Client: The target is an ImmA/IrrE family metallo-endopeptidase from Sporolactobacillus, and the binder is a nanobody. Everything said here about binding, structures and outcomes alike, comes from computational prediction, not from measurement. Residues are numbered sequentially along each chain as shown.
Target sequence: MSSRIDQIVAAHIKRFKTNDPFKIAAANNIMVKFWTFSNNEVFGIYRYERRNRFVFINRNLPISQQIFTCGHEVFHALYHTRMNTLFLSKNTLYPVGRFEREASEYSTKLLLYGISKNSDMTKESVCKEYGIPYEMQQYM
Starting binder sequence: QVQLQESGGGLVQAGGSLRLSCAVSGIPVSDAIMYWYRQAPGKQRELVAIIAFNGDTDYADSAKGRFTISRDNTKNTVYLQMDNLKPEDTAVYYCNALLGRTQYWGQGTQVTVSS

Co-folded model of the target and the binder:
Amino acid sequence: MSSRIDQIVAAHIKRFKTNDPFKIAAANNIMVKFWTFSNNEVFGIYRYERRNRFVFINRNLPISQQIFTCGHEVFHALYHTRMNTLFLSKNTLYPVGRFEREASEYSTKLLLYGISKNSDMTKESVCKEYGIPYEMQQYM
Amino acid sequence: QVQLQESGGGLVQAGGSLRLSCAVSGIPVSDAIMYWYRQAPGKQRELVAIIAFNGDTDYADSAKGRFTISRDNTKNTVYLQMDNLKPEDTAVYYCNALLGRTQYWGQGTQVTVSS
């Protein structure tokens, strides 16, 4: 049985014809901005203000991590719309709530959708290539 | 088969201007998020400017107000207009295209700003 997040990812791929989170954001009128955070461990934030959905991505991240962060924050914009959230690089050092885990699961599965596995690729190497946090291996 | 070629770098006196070009083949620039990065000797590569596929732009604090990213879809080219240049702007400047999950990099163009 597919998880709830698996079903959402499949529906988004079918509806939007892409697994690119920046294009999904644009299709949903989610405003993506690049931002300098004083703490470089902040990957991004999602804010809902004046009926607008803003995704702020740390511009100093490697681009693969910017992509992952965009998928994470887009999920908040679509399914946790009224929550203001903060995404940190070292979530394993602190307990992570259900909402943050769902957003990271979505982004992981979105970015890996339709990827053929080579028997030589470890989950760890895939995460490094795609900017996926190490703890997300559990959703692979 | 995707290629990015930067040009327009050179030596310029402080306060001067340069326009960098990034000619792209193999993908339409209008489908990608286009970045300019720079790397000074002994330093990490840092973001300068972004133009998204919808035309939205963003700039690093060091570039804001002095640099302008733009693109010409008919020439499939992205530009970085750099005004009021400072010695601190001396670096190799790199163009990057992000299409989906794939990044494409140019080889860079040297910008040297003398005091």

Client: The first round makes two substitutions in the binder at once, Y59L in CDR2 and G100D in CDR3. Y59 only grazes the target's R59, and G100 sits lightly against the target's D20 and I67. Which better describes the Y59L and G100D variant: a stronger binder than the parent sequence, or a weaker one?

Consultant: A much stronger binder, by prediction, so both substitutions are carried into the parent sequence. L59 still only grazes R59. D100 gains a hydrogen bond from its backbone to the target's D20, although its acidic side chain now lies near D20's like charge. Nearby, the binder's D58 now rests against R59, L98 reaches F22, and R101 touches N19 but leaves Y130. The new backbone hydrogen bond is the clearest gain at the mutated sites, but the contacts don't fully account for so large a shift, and this round can't divide the credit between the two substitutions.

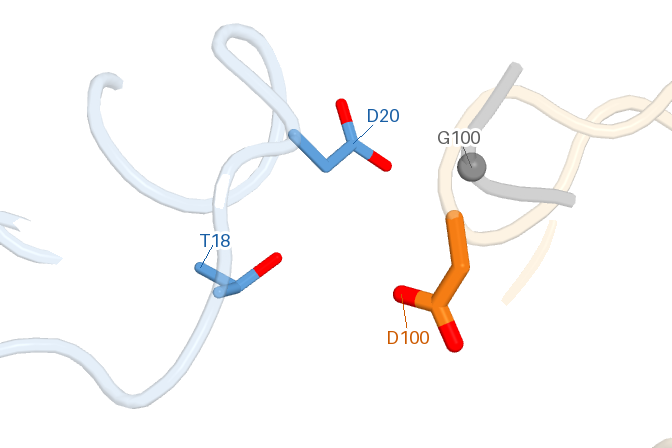
G100D in close-up, with the old residue in gray, the new one in orange and the target's T18 and D20 in blue. Here and below, any dashes link polar atoms that lie close in one sampled model; some don't hold up in repeat predictions, and the text doesn't count them.

Client: Next is D31Q, in CDR1. In the parent sequence, D31 makes a hydrogen bond from its backbone to the target's K23. Which direction does binding move with D31Q?

Consultant: Nowhere, according to the predictions; it stays flat, and the parent sequence keeps D31. Q31 makes the same backbone hydrogen bond to K23. That probably explains the result: the contact doesn't belong to the side chain, so changing an acid to a neutral amide leaves it in place.

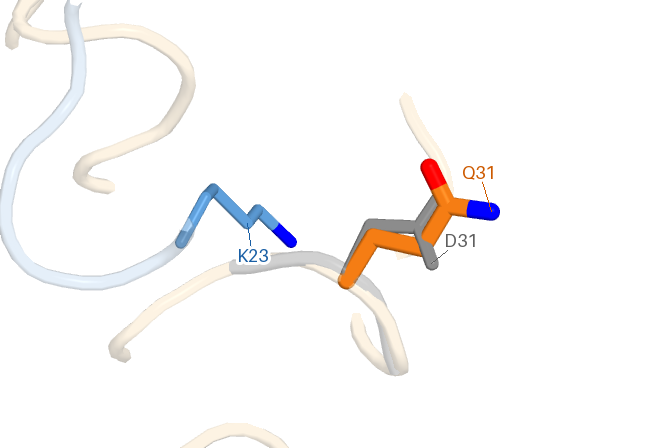
D31Q beside the target's K23.

Client: The same position then takes a longer acid, D31E. The residue being replaced is again D31, with its backbone hydrogen bond to K23. Is D31E expected to increase the affinity of the binder for the target?

Consultant: No; no change is expected, and D31 stays. This time the contact does differ: E31 merely brushes K23, and the backbone hydrogen bond is gone. Since its loss makes no predicted difference, that hydrogen bond probably contributes little by itself.

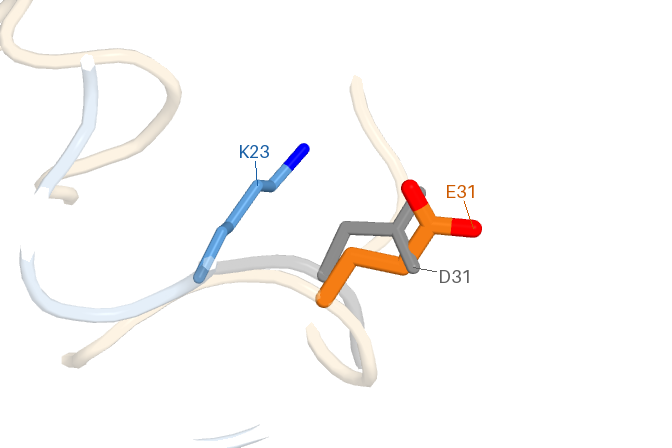
D31E beside the target's K23.

Client: Now R101I, in CDR3. R101 is busy: its side chain hydrogen-bonds to the target's N19 and to the backbone of L111, and it lies against N19, D20, P21 and L111. How would you describe the impact of R101I on binding?

Consultant: Positive, most likely. The predicted gain is plain, though smaller than the first round's, and I101 joins the parent sequence. The isoleucine gives up both hydrogen bonds and settles against D20, I67, L111 and Y130. A likely reason is that an uncharged side chain can sit beside I67 and L111 without the cost of burying arginine's positive charge.

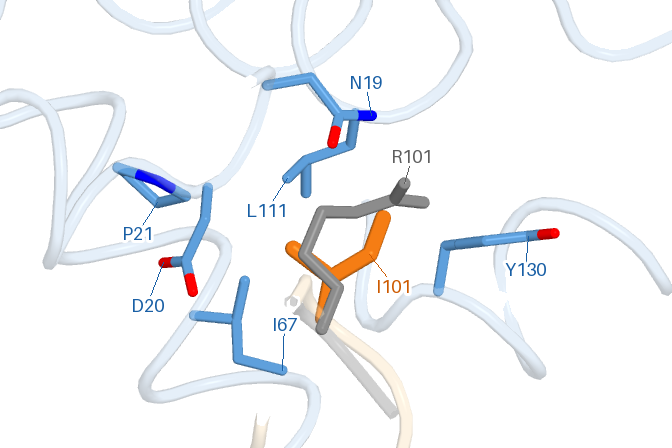
R101I among the target's N19, D20, P21, I67, L111 and Y130.

Client: The next round pairs D56L in CDR2 with N96P in CDR3. D56 forms a salt bridge with the target's K33, and N96 rests against I63. I was wondering whether you might tell me if the D56L and N96P change makes this binder a weaker binder of the target.

Consultant: Not weaker, just equivalent, as far as the predictions can tell. The parent sequence keeps D56 and N96. L56 loses the salt bridge and only skims the target's V32, while P96 still rests against I63. Perhaps the salt bridge is worth little here, but with two substitutions made together, a loss at one site could be hidden by a gain at the other.

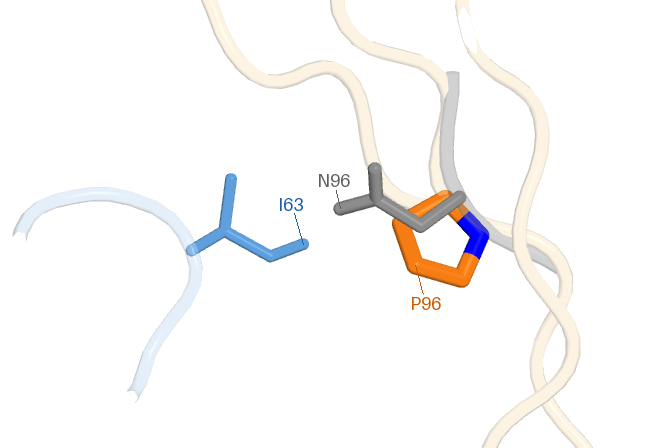
N96P beside the target's I63.

Client: Back to CDR3 for I101N. I101 now lies against the target's D20, I67, L111 and Y130. Which better describes the I101N variant: a stronger binder than the parent sequence, or a weaker one?

Consultant: Neither; it is predicted to bind equivalently, and I101 stays. N101 swaps one kind of contact for another. It hydrogen-bonds to N19, both to its side chain and to its backbone, and still touches D20, but it leaves I67, L111 and Y130. Elsewhere, the binder's L98 loses its contact with F22. The new polar contacts probably make up for the lost greasy ones. Asparagine and isoleucine are both uncharged, which fits the idea that arginine's charge was the drawback here.

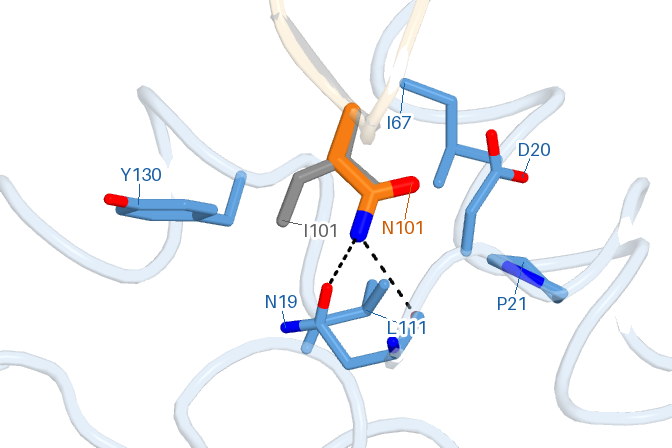
I101N among the target's N19, D20, P21, I67, L111 and Y130.

Client: Y35T is next, in CDR1. Y35 lies against the target's I63 and hydrogen-bonds to Q66. Which direction does binding move with Y35T?

Consultant: Downward, and by a large margin in the predictions, so Y35 is kept. The model can't place this variant on the target with any confidence, so there are no new contacts to trust. Threonine is much smaller and has no aromatic ring, so it probably can't cover I63 and reach Q66 as tyrosine does.

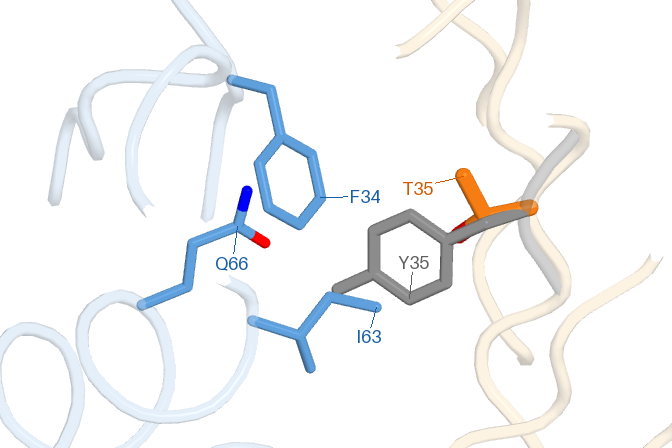
Y35T laid onto the parent's pose, near the target's F34, I63 and Q66.

Client: Then L98R, in CDR3. L98 sits against three greasy target residues: F22, I63 and I67. Is L98R expected to increase the affinity of the binder for the target?

Consultant: No; a large decrease is expected, and L98 remains. Here too the prediction yields no dependable placement. The likely reason is charge: arginine would bring a positive, water-loving group to a spot lined by phenylalanine and isoleucines, which offer it no partner.

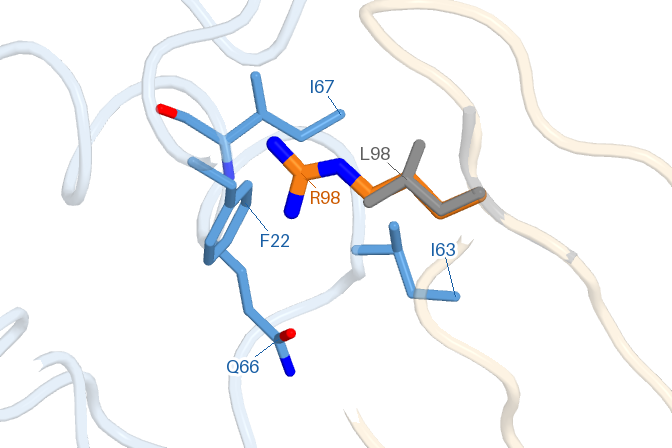
L98R laid onto the parent's pose, near the target's F22, I63, Q66 and I67.

Client: Two neighbors in CDR3 change together next, L99I and D100M. L99 lightly touches the target's D20 and K23. D100 has its backbone hydrogen bond to D20, with its acidic side chain close to that residue's like charge. How would you describe the impact of L99I and D100M on binding?

Consultant: Negative, most likely. The predicted loss is plain but not drastic, and the parent sequence keeps L99 and D100. I99 still brushes D20 but no longer K23. M100 retains the backbone hydrogen bond and removes the like charge near D20, which by itself might have been expected to help. The contacts therefore don't explain the loss, and the two substitutions can't be told apart.

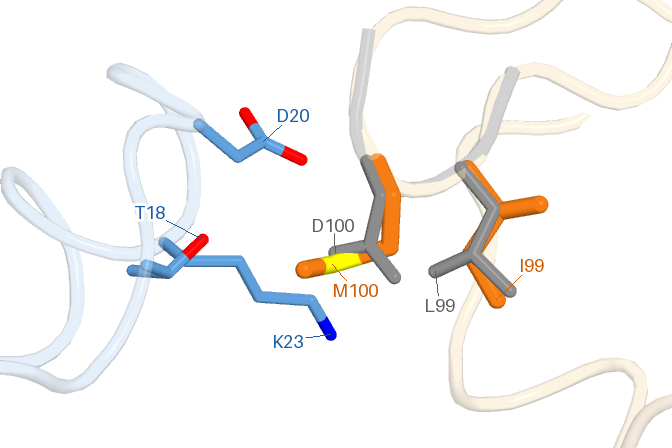
L99I and D100M near the target's T18, D20 and K23.

Client: The next pair is D31W in CDR1 and D58G in CDR2. D31 offers K23 its backbone hydrogen bond. D58 forms a salt bridge with the target's R59 and lies against both R59 and F34. I was wondering whether you might tell me if the D31W and D58G change makes this binder a weaker binder of the target.

Consultant: Yes, a much weaker binder, by prediction, so D31 and D58 both stay. The modelled complex doesn't hold together well enough for its contacts to be read. Glycine has no side chain with which to answer R59's positive charge, which may be a large part of the problem, but bulky W31 could also be to blame. This round doesn't separate them.

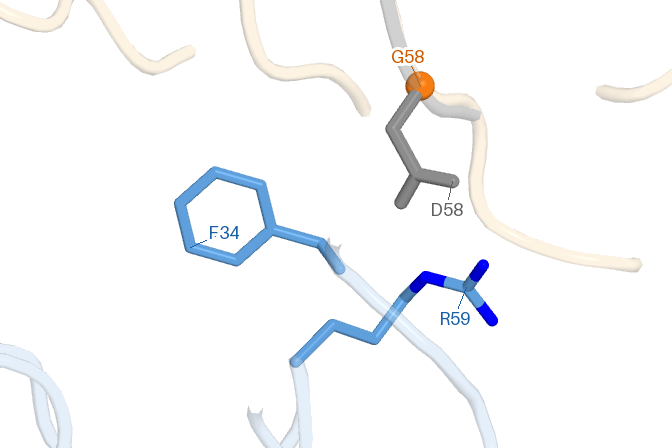
D58G laid onto the parent's pose, near the target's F34 and R59.

Client: L59Y restores the starting residue in CDR2, leaving D100 and I101 in place. L59 just grazes the target's R59. Which better describes the L59Y variant: a stronger binder than the parent sequence, or a weaker one?

Consultant: Neither; equivalent binding is predicted, and L59 stays. Y59 grazes R59 in the same slight way, so a side chain with so little contact probably has little influence. This also bears on the first round: most of that predicted gain probably came from G100D, although this test is made with I101 present rather than R101.

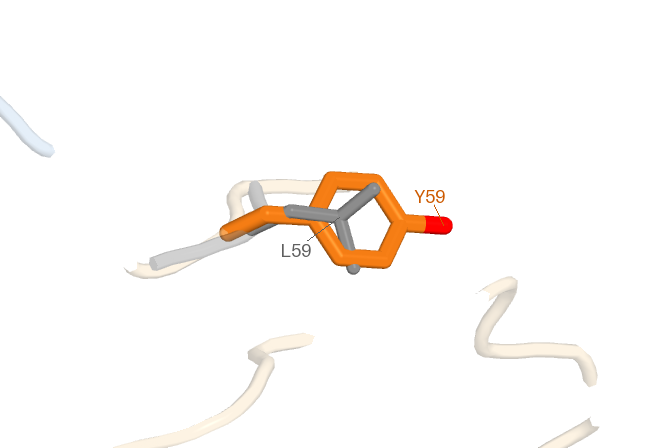
L59Y, with no target residue close enough to be drawn.

Client: Position 35 comes up again with Y35H. As before, Y35 covers I63 and hydrogen-bonds to Q66. Which direction does binding move with Y35H?

Consultant: Downward again, and the predicted drop is large. The parent sequence keeps Y35. H35 still lies against I63, but the hydrogen bond to Q66 is gone. Histidine has an aromatic ring, yet it is smaller than tyrosine and lacks the hydroxyl, so touching I63 is apparently not enough at this position.

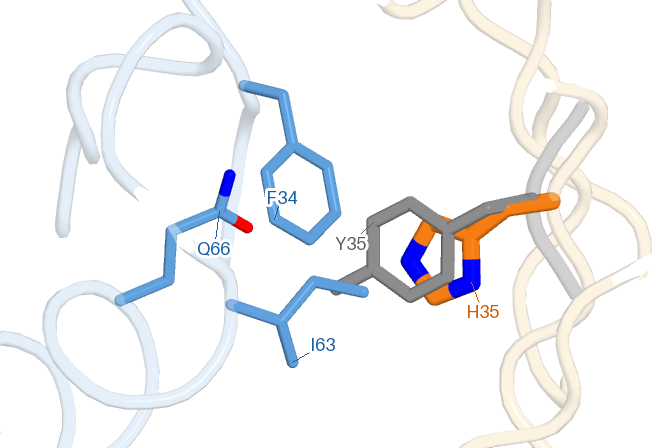
Y35H near the target's F34, I63 and Q66.

Client: Now D58Q, on its own. D58 has the salt bridge with R59 and contacts with R59 and F34. Is D58Q expected to increase the affinity of the binder for the target?

Consultant: No; a large decrease is expected, and D58 is retained. Q58 finds no stable contact with the target, and the whole binder shifts in the model. Glutamine is polar but uncharged, so it can't replace the salt bridge with R59. This single substitution also shows that losing D58 is enough for a severe predicted loss, whatever W31 added in the earlier pair.

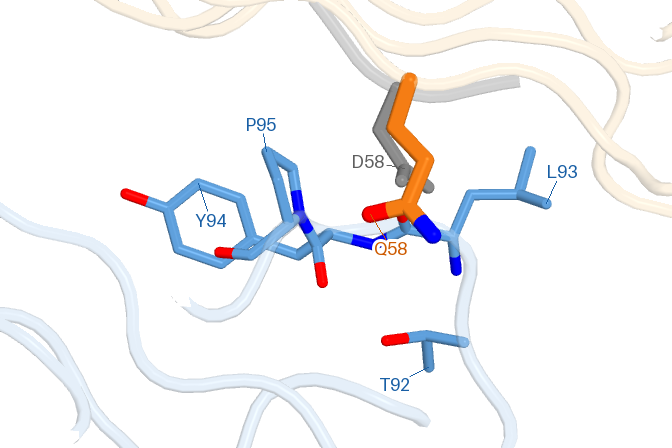
D58Q in its new pose, with the old binder laid onto it, near the target's T92, L93, Y94 and P95.

Client: L98V is a milder change at a position already tried. L98 touches F22, I63 and I67. How would you describe the impact of L98V on binding?

Consultant: Negative, most likely. The predicted loss is plain, though smaller than with L98R, and L98 stays. V98 keeps I63 and I67 but no longer reaches F22. Valine is greasy too, only smaller, so the missing bulk is the probable cause.

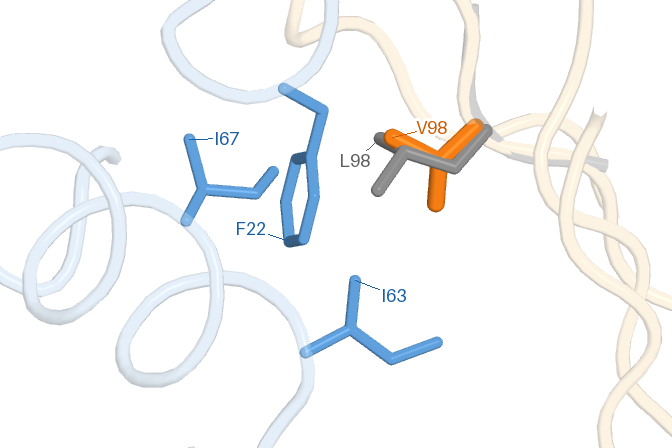
L98V near the target's F22, I63 and I67.

Client: Next, N96M in CDR3. N96 lies against I63. I was wondering whether you might tell me if the N96M change makes this binder a weaker binder of the target.

Consultant: Yes, a weaker binder, by a plain margin in the predictions, so N96 stays. M96 still meets I63, and D100 even gains a hydrogen bond to T18 and a salt bridge with K23. Against that, D31 loses its backbone hydrogen bond to K23, and F53 loses touch with A26. The longer methionine may be disturbing its neighbors, but the contacts leave the cause uncertain.

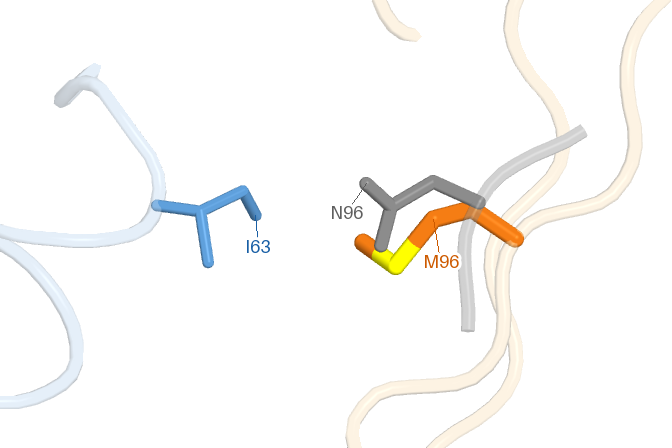
N96M beside the target's I63.

Client: Another pair: I33P in CDR1 and N96H in CDR3. I33 sits against the target's F22, and N96 against I63. Which better describes the I33P and N96H variant: a stronger binder than the parent sequence, or a weaker one?

Consultant: A much weaker one, by prediction, and I33 and N96 are kept. No reliable arrangement of the complex emerges, so the new contacts can't be described. Proline's rigid ring may not suit position 33, but H96 changed in the same round, and the blame can't be assigned.

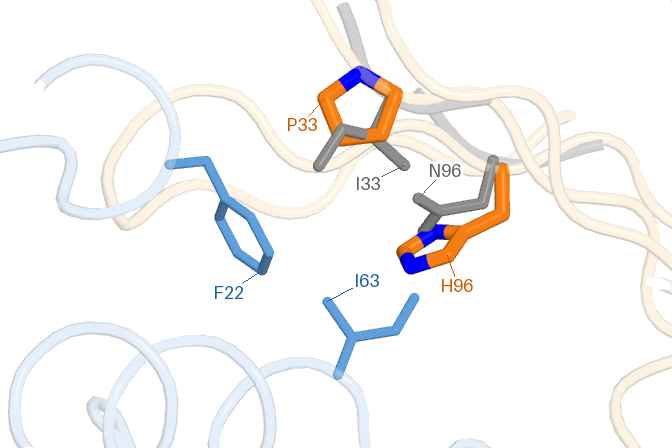
I33P and N96H laid onto the parent's pose, near the target's F22 and I63.

Client: Which sequence is the overall best, then?

Consultant: The parent sequence as it now stands: the starting nanobody with Y59L, G100D and R101I. It is predicted to bind much more strongly than the start.
Final binder sequence: QVQLQESGGGLVQAGGSLRLSCAVSGIPVSDAIMYWYRQAPGKQRELVAIIAFNGDTDLADSAKGRFTISRDNTKNTVYLQMDNLKPEDTAVYYCNALLDITQYWGQGTQVTVSS

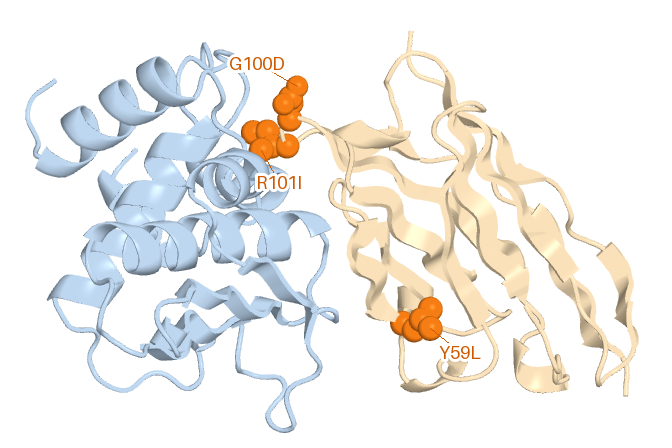
The whole final complex, with the target in pale blue, the binder in pale orange, and the side chains that differ from the start as orange spheres.

Client: What does this target want from a binder?

Consultant: The predictions favor holding three binder positions fixed. Position 35 wants tyrosine, which both covers I63 and hydrogen-bonds to Q66; threonine and histidine each cost a great deal. Position 98 wants a greasy side chain of leucine's size to fill the space by F22, I63 and I67; valine falls short, and arginine is far worse. Position 58 wants an acid to pair with R59, and neutral glutamine fails there.

At 101, an uncharged side chain is favored over arginine, whether greasy isoleucine or polar asparagine. At 100, aspartate looks better than glycine and perhaps methionine, though both comparisons involved a second substitution. At 96, methionine is best avoided, while proline appeared harmless alongside D56L.

Other positions are more forgiving. At 59, leucine and tyrosine are equivalent, and at 31, so are aspartate, glutamine and glutamate; tryptophan there was never tested alone. The salt bridge from D56 to K33 may be dispensable. Isoleucine at 33 is the cautious choice, since proline was tried only with a second change. Above all, the predictions warn against placing a charge by the greasy patch or taking the acid away from R59.